Designing an antibody Fv against a putative endonuclease from Rhodobacterales

An arginine on a helix of this putative Rhodobacterales endonuclease is the site's most distinctive residue, met by loops from both chains of the starting antibody. All structures and outcomes here are computed, and none has been measured.

Target sequence: MSTEILPPALDARRQTGRASYEDGVAAEDGVARHYEGLGARVVARRWRGPGGEIDLVCVQGVDIVFVEVKKAETHDEAAMRLSGTQLARICASAEAWLADHDSGLACARVDLALVDGAGRIAVIENVSLV

Starting Fv: VH: EVQLVQSGAEVKKPGASVKVSCKASGYTFTTYIMHWVRQAPGQGLEWIGYIIVGFGYTTYARKFQGRVTMTADTSTSTVYMELSSLRSEDTAVYYCARLPPLPGEGSSYWGQGTLVTVSS VL: DVQVTQSPSSLSASVGDRVTITCRSSQSPVSDDGYNSFSWYLHKPGKAPQLLIYEVSNRASGVPDRFSGSGSGTDFTLTISSLQPEDFATYYCQQEYDDIFTFGQGTKVEIK

Backbone model:
């Protein structure tokens, strides 16, 4: 996508689409670096399973961490973007990833990584409590 | 095979509460969403809400917010829906249902329905 | 609140007819992850509802080829290419947006 300036109506539509895509990739990259900074290893990105796409799969010690990334102007707004039905779909894909990678690891969890308008990251760990 | 078996018919007075049960079998209970849907006489299907069994998260249609509570008991694989402050317009057949939350999941499973009659 | 308006409310048809039912939603059902939940159900008196179409256009297990779904944005269509005796029922569209599930008001298909 180009960064060209367009007429207001076309610019708004085009910029929203392009900006949302680029913001999502940038947010995901920032979250990957965040987990790597905590000693995790990112083993997959945008992994497509039966429930849909998982943004990041990380190994952190004995844990496998499936990460959903949400971006908004504030962390609170970003948190509201994860629906219960989307969480259920992510968990289905996470189960499939675990079945394909029967590693014997003891624990798995799903984390919600929140990215605000300034790129600051907050994490809600283990949103898939059983 | 997947089965959803609901509690029996109920007759209630206005102002009372009703608690309908839905016992699930034939699948991993904690990995799916359970919905509640009703149909009043002469009316269409109306979604009430759902519970994500494994997480305990619930979401209710605005119309029922404040009057409905959904819970699950994983030890018995049973979901409950309690509707309070009953009115005559709450007379309906109430269904529990497992609806497709997953991409590519092309099946739905429904309980047999529970008739709740609210009359004075 | 999301509103889903289904048309027509009822219709009379003969076996072999082509039947088209439409739904228009006040909100696109496409979620942040691109998933489109739009579905169609068949409901006969005394029986539980039956899934016909999921994800806009996919036939559910065991659903005959005469049923097809289409649509995008806020406008969705169920088509029955050649109506059969077992197809006389009430049809509902249904969508999910932001965890809220909404049924259309239903279309009763009656024998002429």

Numbering runs sequentially along each chain. Binder residues are marked heavy or light, and all others belong to the target. The arginine is R89, and a turn away sits T85, surrounded by heavy I33 and Y50 and light E96, D99 and F101. Each variant is built on and compared with the incumbent, the best design so far.

Heavy I52→A shortens a CDR-H2 side chain that rests against G84. Introduced into the incumbent, it produces no net change in predicted binding. The alanine makes no steady contact, while heavy P103 picks up P50. The contact with G84 seems dispensable, but the replacement is not kept.

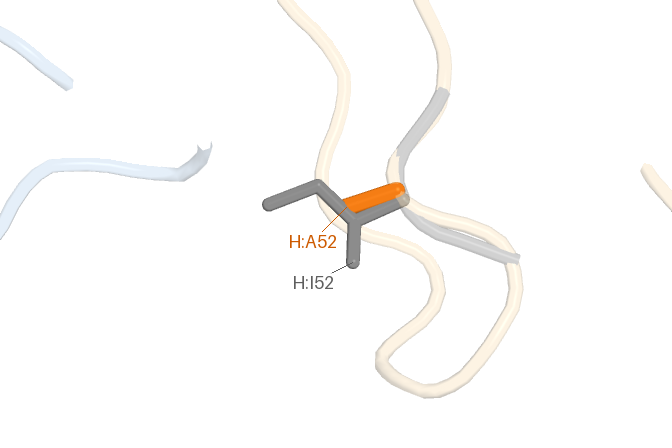
Heavy I52→A, with the old side chain gray and the new one orange; target residues, blue in close-ups, are too distant to appear here. The close-ups each come from a single predicted structure, whose polar contacts are dashed; the description keeps to bonds found in a majority of the models.

Heavy I33→Y puts an aromatic ring in CDR-H1, where isoleucine lies against T85 and A88. It is likely a large setback. No reliable bound arrangement emerges, so new contacts cannot be read. Plausibly the space against the helix is too tight for a ring.

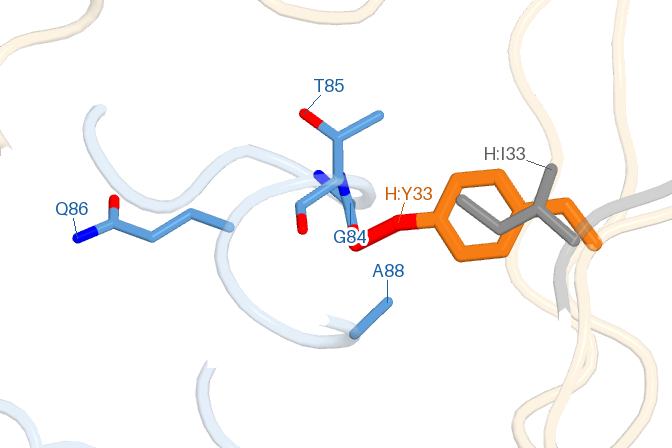
Heavy I33→Y beside target G84, T85, Q86 and A88.

Light D33→W replaces a CDR-L1 aspartate that touches Q86 and forms a salt bridge with R89. Modelling suggests that the binder loses a great deal of affinity. Its placement on the target becomes uncertain. Losing the charge pair, adding a bulky indole, or both could be responsible.

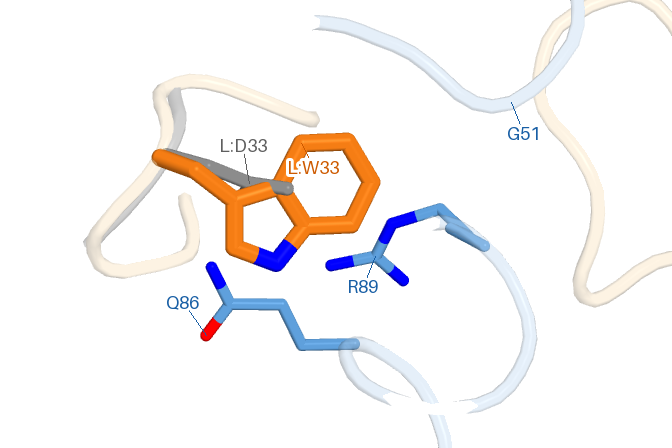
Light D33→W laid onto the earlier pose, with target G51, Q86 and R89.

Light Y35→R changes another CDR-L1 residue, a tyrosine leaning on R89. As a result, predicted affinity is lost. The model settles on no dependable pose, but the chemistry suggests a reason: a ring that can support the target's arginine gives way to a like charge.

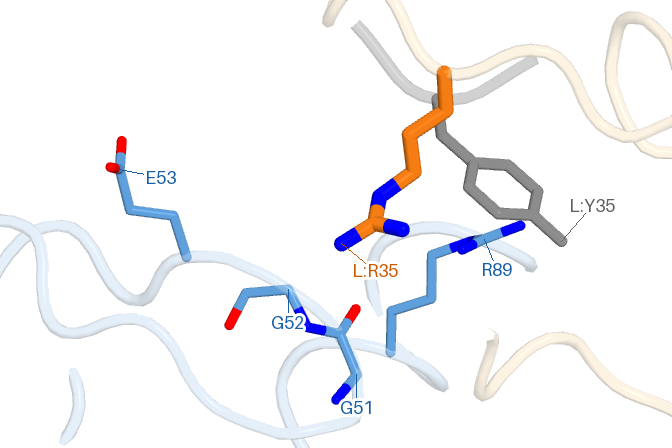
Light Y35→R near target G51, G52, E53 and R89.

Light S31→G removes a small CDR-L1 side chain that only grazes R89. Modelled in complex with the target, this variant is seemingly no different as a binder. Glycine has no lasting contact, the pose shifts, and light D32 settles against R81. The serine appears to contribute little here, and the starting design remains the incumbent.

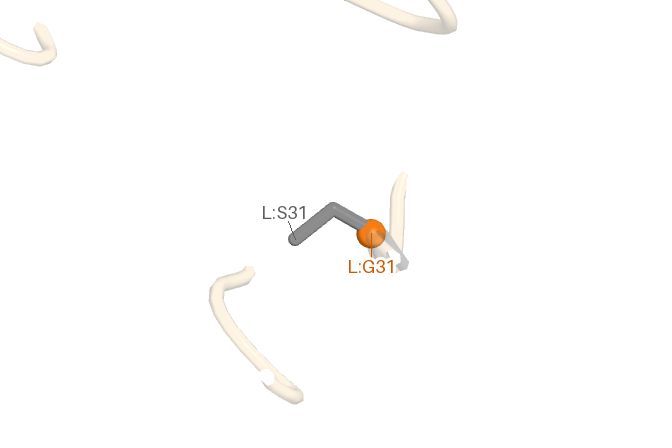
Light S31→G, with the old binder laid onto the new pose and no target residue near enough to draw.

Heavy F55→L swaps a CDR-H2 ring lying across L87, S128 and L129 for a smaller hydrophobic group. Predicted binding is enhanced, and this variant becomes the incumbent. Leucine holds only S128 in this model, and the binder repositions. Reduced contact does not explain a gain, though the smaller side chain may let the Fv seat more comfortably.

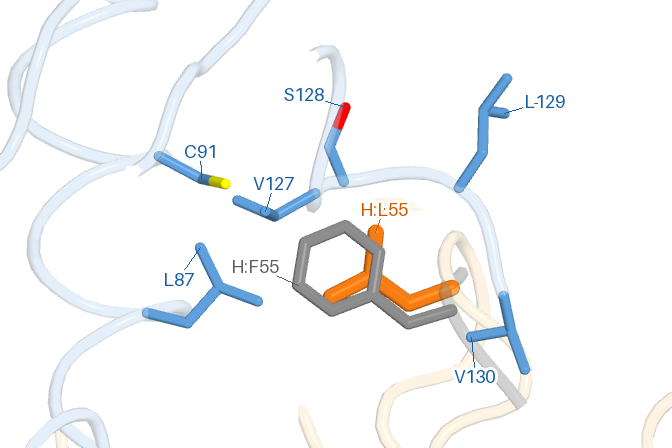
Heavy F55→L among target L87, C91 and V127 through V130.

Heavy P101→L replaces a CDR-H3 proline that just brushes R89. Introduced into the incumbent, it produces a large gain in predicted binding and is carried forward. In a shifted pose, leucine meets T85, A88 and R89, and its backbone hydrogen-bonds to R89, which heavy P103 no longer touches. The added packing may help, but so may simply removing proline, whose ring restricts the shape of the loop.

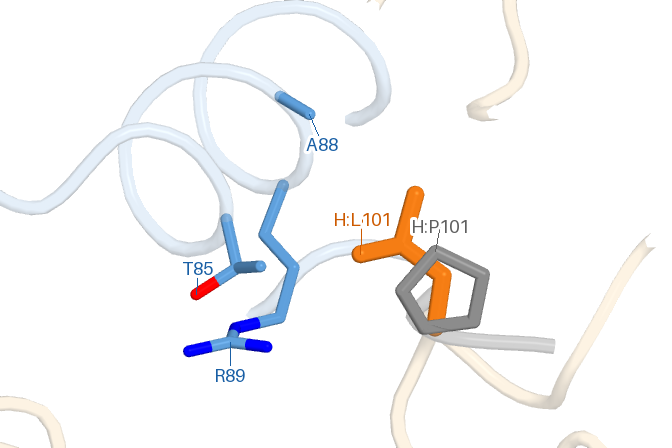
Heavy P101→L with target T85, A88 and R89.

Light D33→Y, E96→D and D99→G come together. The original residues supply, respectively, the salt bridge to R89, a hydrogen bond to T85, and hydrogen bonds to the backbone of G84 and T85. The combination is likely a large setback. The binder moves, light Y33 hydrogen-bonds to K70, Q86 and the R81 backbone, and light D96 pairs with R89. Light G99 only skims S83 and T85. The new bonds apparently cannot replace the old network, though no single replacement can be blamed.

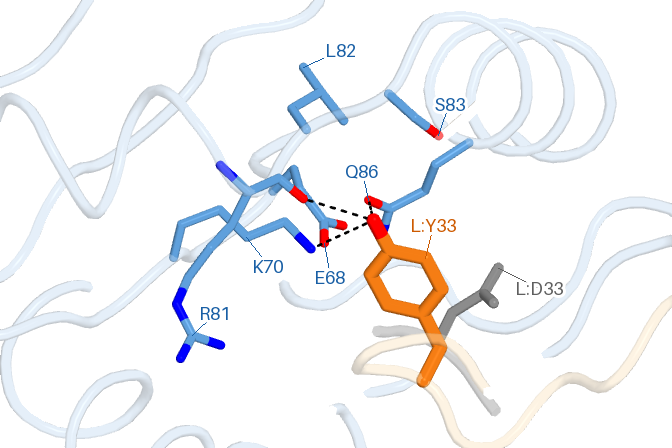
Light D33→Y, with the old binder laid onto the new pose, near target residues including K70, R81 and Q86.

Heavy F29→Y, I33→L and S107→T are conservative replacements. Of the old residues, only the isoleucine has steady contacts, with T85 and A88. Modelling suggests that the binder retains its affinity, and the incumbent stays. Heavy Y29 reaches P50, A92 and E95, heavy T30 bonds to E95, and heavy T31 meets C91. However, heavy L33 sits loosely and heavy T107 stays off the target, so gains and losses may cancel.

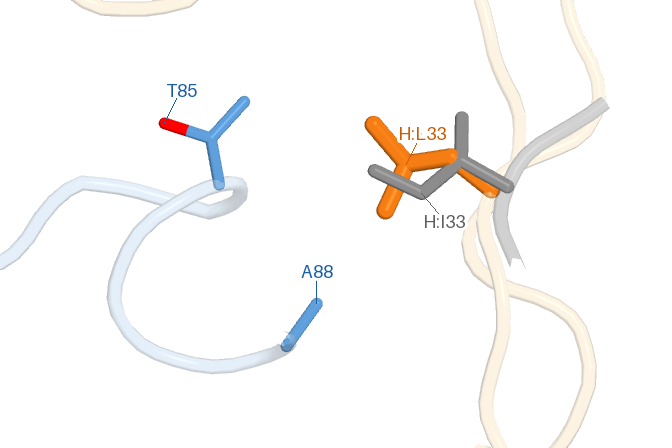
Heavy I33→L next to target T85 and A88.

Heavy L55→F and G56→A are combined with light Y35→D. In the incumbent, the leucine contacts L87 and S128, the glycine grazes V130, and the tyrosine supports R89. As a result of these replacements, computed affinity is lost. Heavy F55 spreads over L87, C91, S128 and V130, but neither of the other new residues holds the target. The pose shifts, and light D32 loses its salt bridge to K70. The loss agrees with the single variants at heavy 55 and light 35, although the causes cannot be separated.

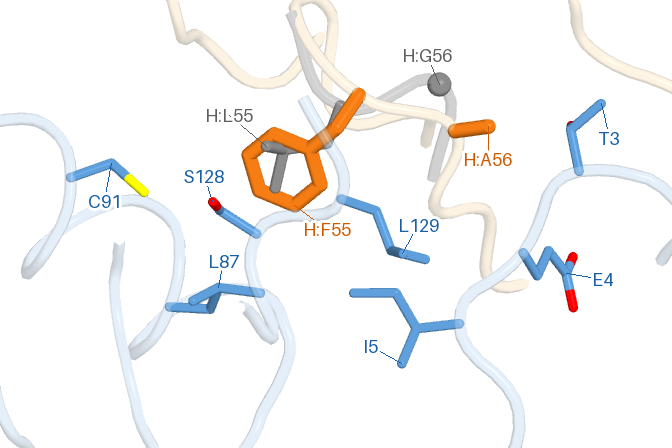
Heavy L55→F and G56→A near target T3, E4, I5, L87, C91, S128 and L129.

Heavy G56→D adds a charge where glycine has only a glancing contact with V130. The modelled variant is seemingly no stronger or weaker, and it is not kept. Aspartate merely brushes L129, which suggests a rim position with room for a side chain but no strong partner for this one.

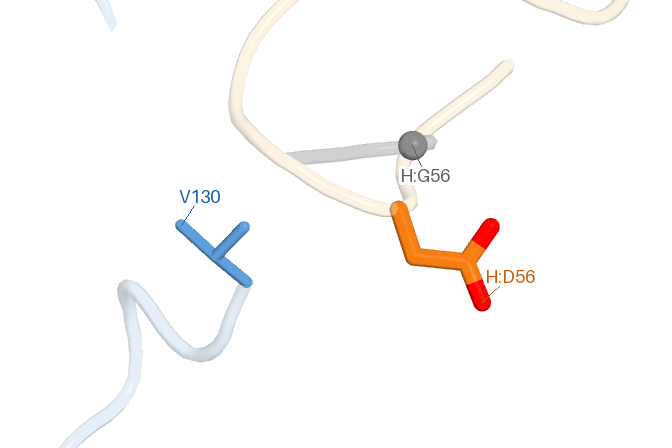
Heavy G56→D beside target V130.

Heavy I33→W and I52→A accompany light D99→N. The isoleucines together cover G84, T85 and A88, while the aspartate touches S83 and bonds to the backbone of G84 and T85. Predicted binding is greatly diminished, and no trustworthy pose remains. Tryptophan is the natural suspect, since tyrosine at that position also fares badly and heavy I52→A alone is neutral, but the asparagine could contribute.

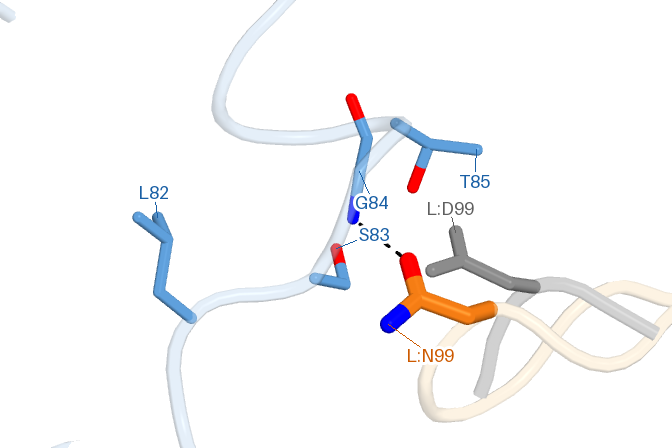
Light D99→N with target L82, S83, G84 and T85.

Heavy Y50→A and I52→V, with light D99→S, shrink residues around the start of the helix. The tyrosine rests on T85, the isoleucine on G84 and A88, and the aspartate bonds to the G84 and T85 backbone. Introduced into the incumbent, they produce a loss in predicted binding. Serine keeps those backbone bonds, but alanine loses contact, valine scarcely reaches, and heavy L101 slips off T85. Thinner packing around T85 is a reasonable explanation, as is the loss of a negative charge at the helix's amino end.

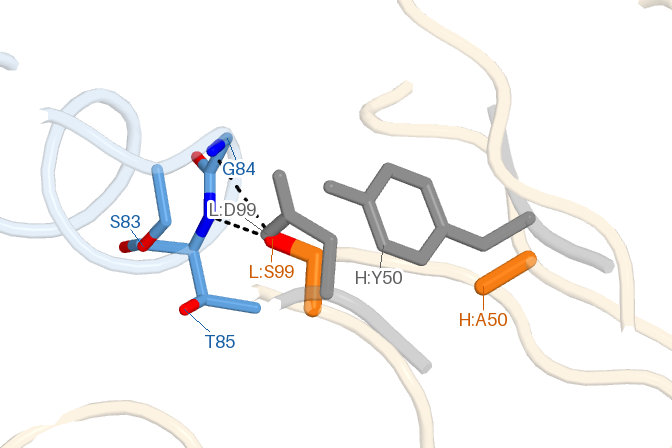
Light D99→S and heavy Y50→A around target S83, G84 and T85.

Heavy L101→Q puts a polar side chain where leucine contacts T85, A88 and R89. It is likely a wash, and leucine stays. Glutamine only lightly touches A88 and R89, with no evident penalty. This suggests that the earlier gain here owes more to removing proline than to leucine's particular contacts.

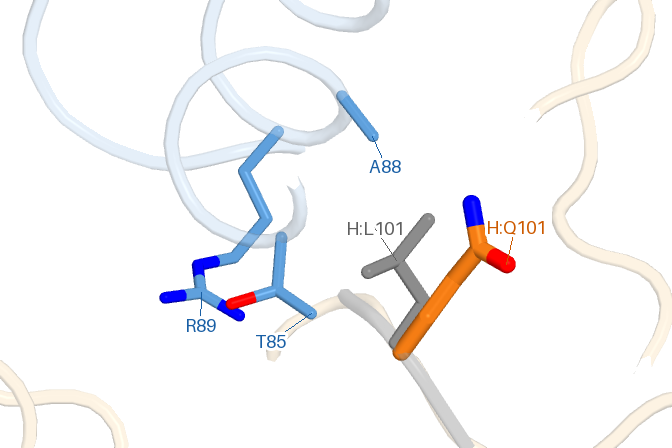
Heavy L101→Q facing target T85, A88 and R89.

Heavy F29→Y and T31→V are joined by light Y97→D. The threonine grazes E95, and neither aromatic residue has a steady target contact. Modelling suggests that the binder gains affinity, making this the incumbent. Heavy Y29 lies against A92 and E95, while heavy V31 meets C91 and bonds to E95 through its backbone. Heavy T30 also bonds to E95 and heavy Y57 reaches L87, though heavy L101 leaves A88. Light D97 stays off the target. A broader hold on the helix may explain the gain, but heavy Y29 and the heavy T30 bonds also appear in a neutral variant, and no replacement can take sole credit.

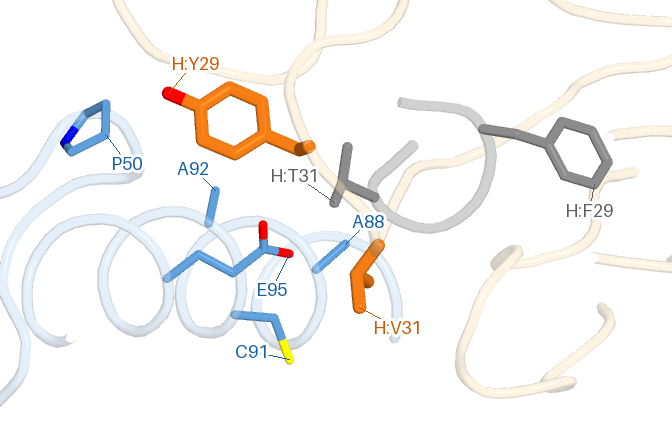
Heavy T31→V and F29→Y with target P50, A88, C91, A92 and E95.

That variant is the best overall and is predicted to bind far better than the start. It carries heavy F29→Y, T31→V, F55→L and P101→L, plus light Y97→D.

Final Fv: VH: EVQLVQSGAEVKKPGASVKVSCKASGYTYTVYIMHWVRQAPGQGLEWIGYIIVGLGYTTYARKFQGRVTMTADTSTSTVYMELSSLRSEDTAVYYCARLPLLPGEGSSYWGQGTLVTVSS VL: DVQVTQSPSSLSASVGDRVTITCRSSQSPVSDDGYNSFSWYLHKPGKAPQLLIYEVSNRASGVPDRFSGSGSGTDFTLTISSLQPEDFATYYCQQEDDDIFTFGQGTKVEIK

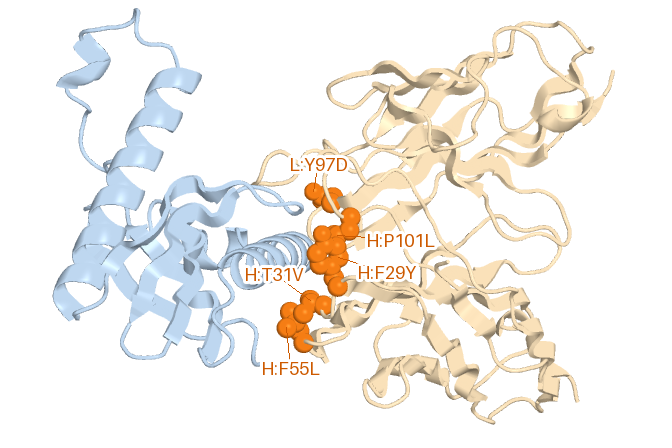
The whole final complex, with the target pale blue, the binder pale orange, and side chains that differ from the start as orange spheres.

The predictions favor a binder that wraps the helix from G84 to E95. Around R89, that means aspartate at light 33 for the salt bridge and tyrosine at light 35 for packing, with light D32 pairing with nearby K70 and R81. At heavy 101, leucine is preferred to proline, and glutamine does about as well as leucine. Around G84 and T85, the models favor an aliphatic residue at heavy 33, tyrosine at heavy 50, and the hydrogen-bonding acids light E96 and D99, though the evidence for the last three comes only from combined replacements.

Toward the edges, leucine is favored over phenylalanine at heavy 55, and the best design covers C91, A92 and E95 with heavy Y29, T30 and V31. Heavy 52, heavy 56 and light 31 each tolerate the single replacement tried. The predictions argue against large aromatics at heavy 33 or light 33, a charge at light 35, and trimming several of the side chains around T85 at once.